The target is a prophage repressor.

Target sequence: MISTMKKRGDWLKERREELKALDKKRFSVRALAERVGITSAGVSHLENSNAMPALDLAFKLARELDRPIEWVLTGIGNYQQPGIPIIGTTLTGPNIEWLEKNGQGVNTLEFVDIRVPARRLYGLKVSNDASLPRYTEGEVLIADPDATPITGEEVVVITKNGDEPVIKVFASKRDNQVLLESADRKQRVIRDLDEIIVIHPIIFVAKYHTIKATI

Starting minibinder: MISSFLIAYVKELSSFIKKLSGKERKLLRFFQKKVDNGEEFSDEEEIALIRFLRKLYPIYIEEEEKQ

All structures and binding changes here were computed by a structure prediction model, not measured.

## Round 1: Y57G and P58R

With Y57G and P58R, the binder was predicted to bind much more tightly, and this variant became the parent sequence. Y57, in helix 3, had rested against target F59, A62 and R63 and hydrogen-bonded to the R63 backbone. Glycine only grazed F59, and neither residue at 58 made a lasting contact. The binder shifted, bringing its F5 against target T74 and its L6 against L73 and T74, while some other contacts lapsed. Removing the ring may have allowed a better overall fit, although replacing a helix-bending proline could also have mattered.

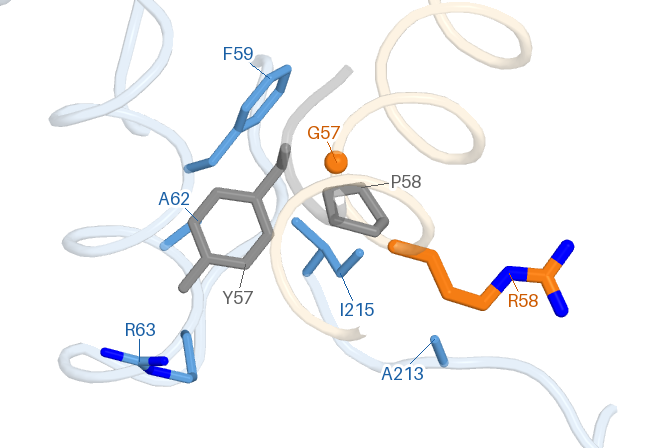
Y57G and P58R near target F59, A62 and R63, with old side chains gray, new ones orange and target residues blue. Dashes in these pictures mark polar contacts in a single prediction; some don't hold up in repeat predictions, and the text doesn't count them.

## Round 2: Y9F and R54H

Given Y9F and R54H, predicted binding dropped sharply, and both edits were discarded. Y9, in helix 1, had lain against target M52, L55 and L73 and hydrogen-bonded to the P53 backbone. Binder R54, in helix 3, had formed a salt bridge with target E70. Phenylalanine lacks the hydroxyl, and histidine is shorter than arginine and usually neutral. The variant could not be placed reliably, so its contacts were unknown.

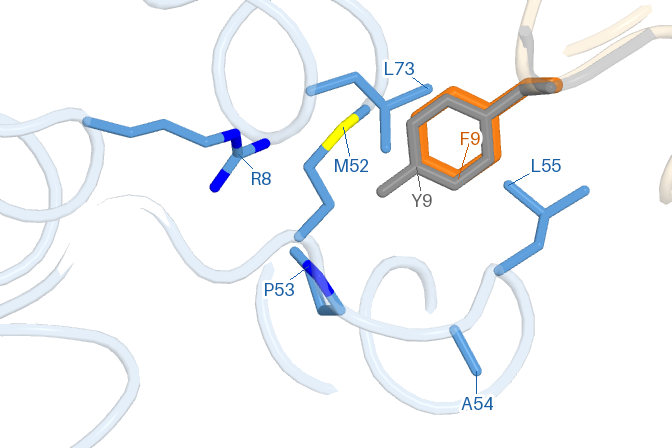
Y9F laid onto the parent's pose, near target M52, P53, L55 and L73.

## Round 3: Y9L and F16M

Y9L and F16M likely made a far looser binder than the parent sequence, which was retained. Helix 1 lost two aromatic rings: Y9, and F16, which had covered target L55, D56 and F59. Again no dependable pose emerged. Both replacements were hydrophobic, suggesting that shape mattered as well as nonpolar character.

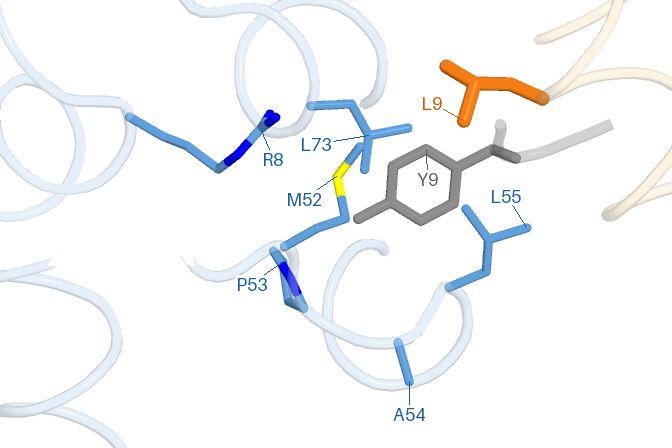
Y9L near target M52, P53, L55 and L73.

## Round 4: L13F and L56M

According to the model, L13F and L56M likely diminished binding, so neither was kept. In helix 1, F13 pressed against target L55, which leucine had only brushed, but binder F16 and L53 lost their contacts with it. In helix 3, M56 gave up most of leucine's contact with target F59. A new salt bridge from binder E64 to target R63 apparently did not offset the lost packing.

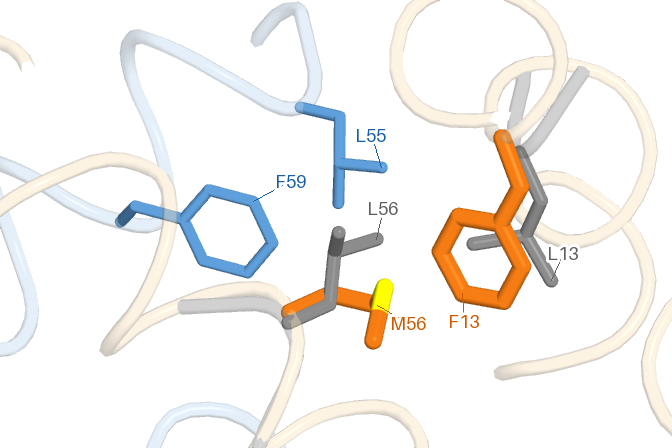
L13F and L56M near target L55 and F59, with the old binder laid onto the new pose.

## Round 5: R51Q and Y60F

The predicted consequence of R51Q and Y60F, both in helix 3, was stronger binding, and the pair entered the parent sequence. Position 51 had no stable contact before or after. F60 lay against target D56, F59 and K60, just as tyrosine had. The hydroxyl thus seemed dispensable, but the contacts did not explain the gain.

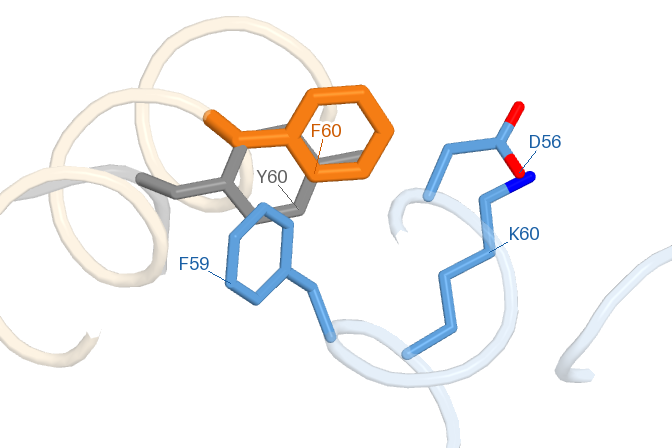
Y60F beside target D56, F59 and K60.

## Round 6: Y9V and E12R

Carrying Y9V and E12R, the binder was expected to bind much more loosely, and the parent sequence stood. Valine scarcely reached target L73 and lost tyrosine's other contacts. E12, a turn along helix 1, had touched target A54 and L55 and hydrogen-bonded to the L55 backbone. In a shifted pose, arginine bonded to the backbones of target M52 and P53 instead, which seemingly could not make up for the missing tyrosine.

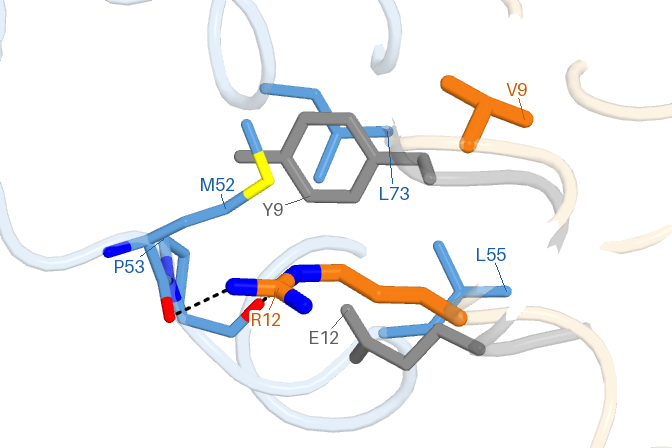
Y9V and E12R near target M52, P53, L55 and L73, with the old binder laid onto the new pose.

## Round 7: F16L and G57F

With F16L and G57F, modelled binding fell steeply, and the variant was set aside. L16 kept only a glancing contact with target F59. F57 reached target F59, A62 and R63, much like the original tyrosine, while binder I61 came away from target F59 and K60. Bulk at 57 may have displaced neighboring packing, though the lost ring at 16 was an equally plausible cause.

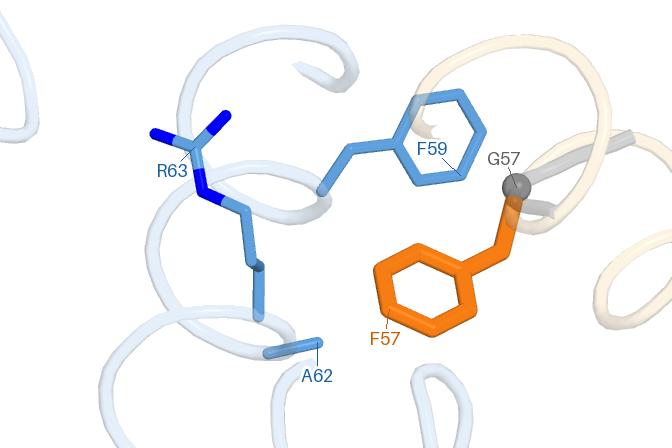
G57F near target F59, A62 and R63, with the old binder laid onto the new pose.

## Round 8: G57L and R58I

G57L and R58I likely made the binder far looser and were not adopted. Neither position had offered much direct contact, yet the variant had no trustworthy pose. This fitted the idea that 57 needed to stay small, without excluding an effect of R58I.

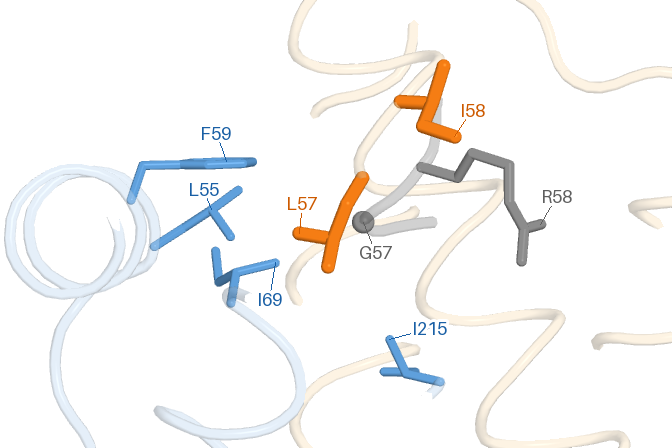
G57L and R58I near target L55, F59 and I69.

## Round 9: L6F and R54A

The model indicated that L6F and R54A greatly diminished binding, leaving the parent sequence unchanged. L6 had sat against target L73 and T74, where a ring might not fit, and alanine could not replace the salt bridge to target E70. With no reliable pose, either explanation remained possible.

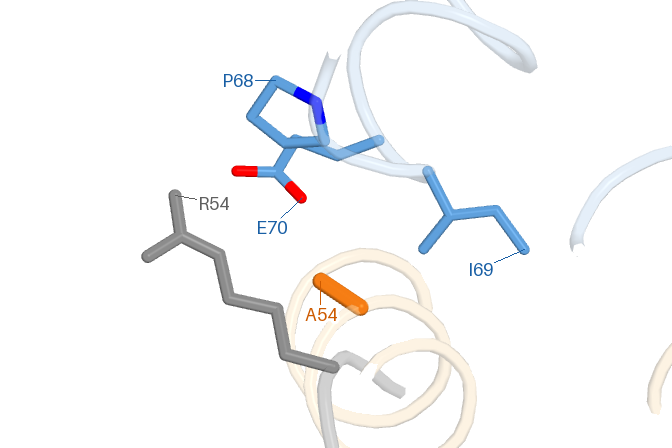
R54A near target P68, I69 and E70.

## Round 10: L53F and I61A

The computed consequence of L53F and I61A was much weaker binding, and both were dropped. In helix 3, F53 kept leucine's contact with target L55 and added L73. Alanine, however, lost all of isoleucine's packing against target F59, K60 and R63, and the binder moved. The added contact probably could not compensate for uncovering that patch.

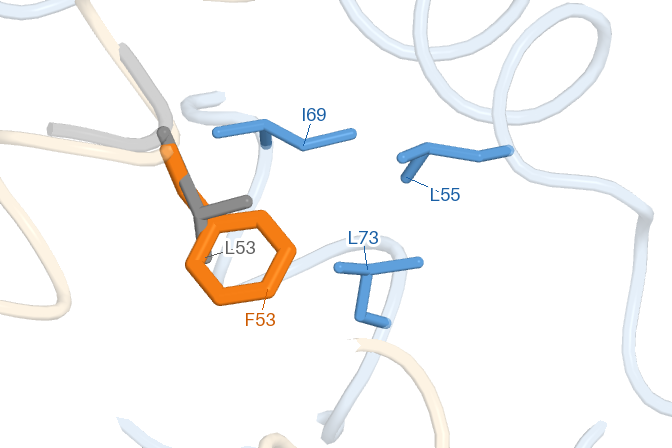
L53F near target L55, I69 and L73, with the old binder laid onto the new pose.

## Round 11: F5D and E46M

With F5D and E46M, the binder was predicted to bind more tightly, and this became the parent sequence. F5, early in helix 1, had leaned on target T74. After a shift in pose, aspartate formed a salt bridge with target R8. Position 46, in helix 3, made no persistent contact either way. The new charge pair was the likelier explanation, but it was never tested alone.

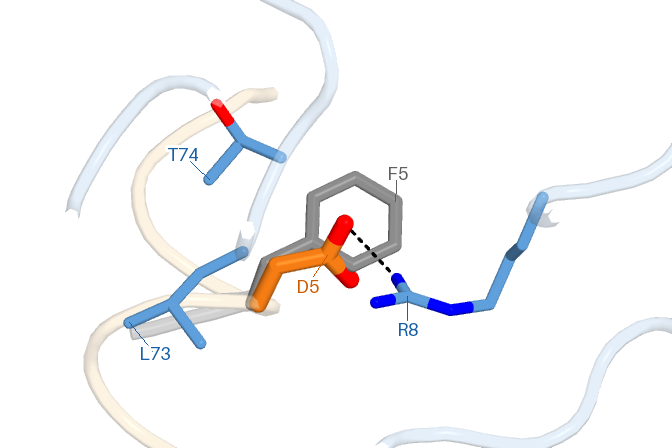
F5D near target R8, L73 and T74, with the old binder laid onto the new pose.

## Round 12: I47A and E65D

Given I47A and E65D, both in helix 3, predicted binding stayed about level, so the parent sequence remained. Neither residue at 47 engaged the target. The pose shifted and D65 formed a salt bridge with target R63, which glutamate had hardly touched. Salt bridges at an exposed edge often add little, because water competes for both charges.

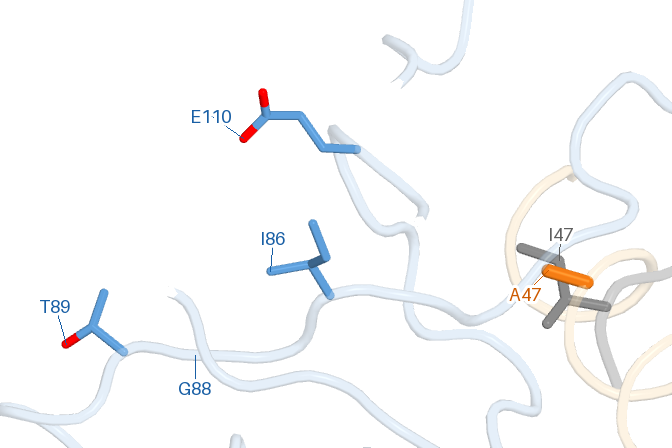
I47A with target I86, G88, T89 and E110.

## Round 13: K23A and G57E

K23A and G57E likely made a much looser binder and were rejected. Position 23, in helix 2, had no regular contact before or after. E57 lay against target F59 and I69, an awkward, nonpolar setting for a charge. The binder shifted, its F16 leaving target D56 and its I61 leaving target K60, again suggesting that a side chain at 57 got in the way.

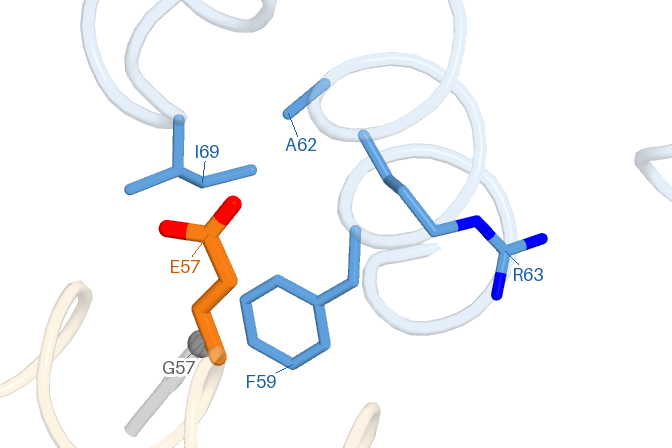
G57E near target F59, A62, R63 and I69.

## Round 14: E12Q and I61L

By the model's account, E12Q and I61L had little effect on binding, and they were not carried forward. Despite a shift in pose, Q12 kept the hydrogen bond to the target L55 backbone, losing only the A54 contact, and L61 still covered target F59, K60 and R63. Similar size and preserved contacts probably explained the tolerance.

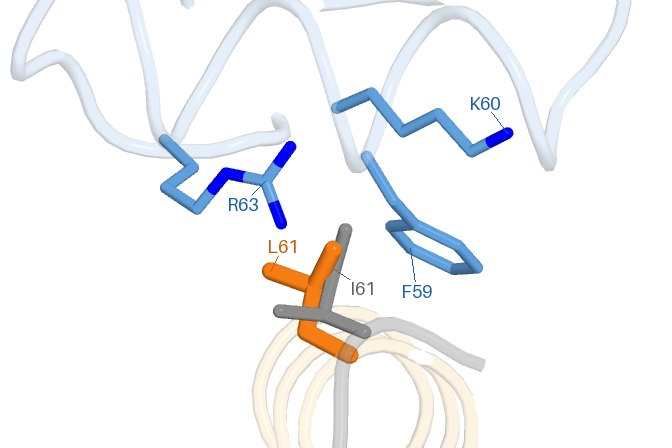
I61L beside target F59, K60 and R63.

## Round 15: I2L and E65D

The expected consequence of I2L and E65D was roughly preserved binding, and the parent sequence stayed. As the pose shifted, position 2 in helix 1 traded target I76 for T74, apparently an even exchange. D65 again paired with target R63 without evident benefit.

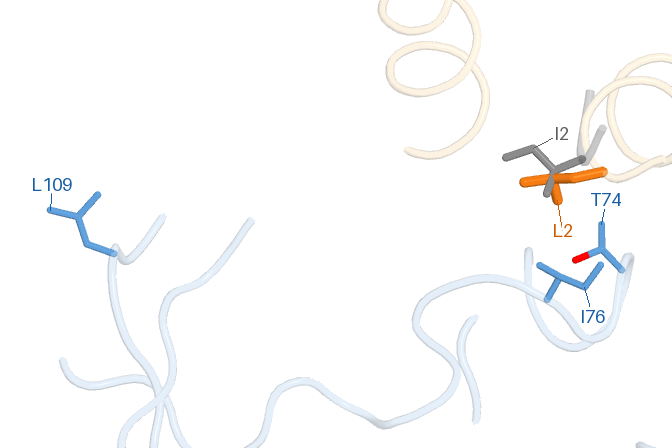
I2L near target T74, I76 and L109.

## Round 16: I47Y and R54F

With I47Y and R54F, the binder was predicted to bind far more loosely, and neither edit was kept. In a shifted pose, Y47 reached target Y79, Q81, P82 and F111, hydrogen-bonding to Q81. F54 lay against target P68, I69, E70 and Q104 but could not form arginine's salt bridge. Extra contacts did not bring a better prediction, perhaps because target E70 had lost that partner.

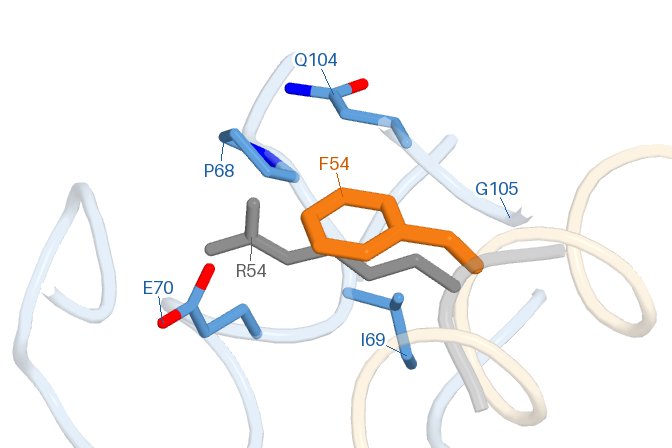
R54F near target P68, I69, E70 and Q104, with the old binder laid onto the new pose.

## What the predictions favored

The best design came from round 11 and carried F5D, E46M, R51Q, Y57G, P58R and Y60F. It had a confidently modelled interface and was predicted to bind much better than the start.

Final sequence: MISSDLIAYVKELSSFIKKLSGKERKLLRFFQKKVDNGEEFSDEEMIALIQFLRKLGRIFIEEEEKQ

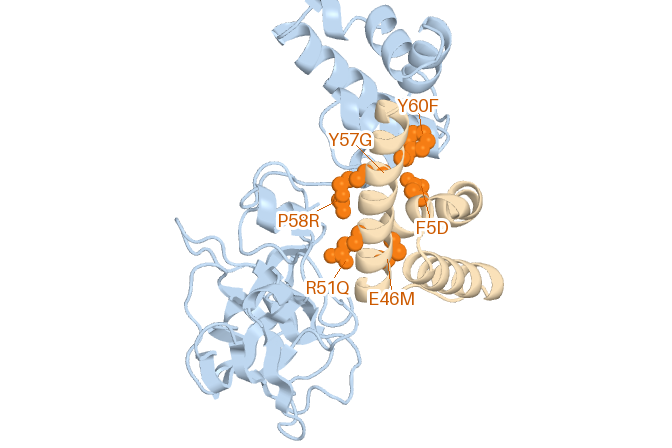
The final complex, with the target pale blue, the binder pale orange and side chains that differ from the start as orange spheres.

Because edits came in pairs, each positional preference was an inference. The predictions favored hydrophobic cover over target L55, F59 and L73, supplied by binder Y9, F16 and F60, leucines at 6, 53 and 56, and isoleucine or leucine at 61. Around that patch, they favored backbone hydrogen bonds from binder Y9 to target P53 and from E12 or Q12 to target L55. They also favored an acid at binder position 5 facing target R8, and arginine at 54 facing target E70.

Binder position 57 fared best as glycine. The changes to avoid were filling that space, replacing Y9, F16 or R54, cutting 61 back to alanine, and adding large rings at the expense of established contacts.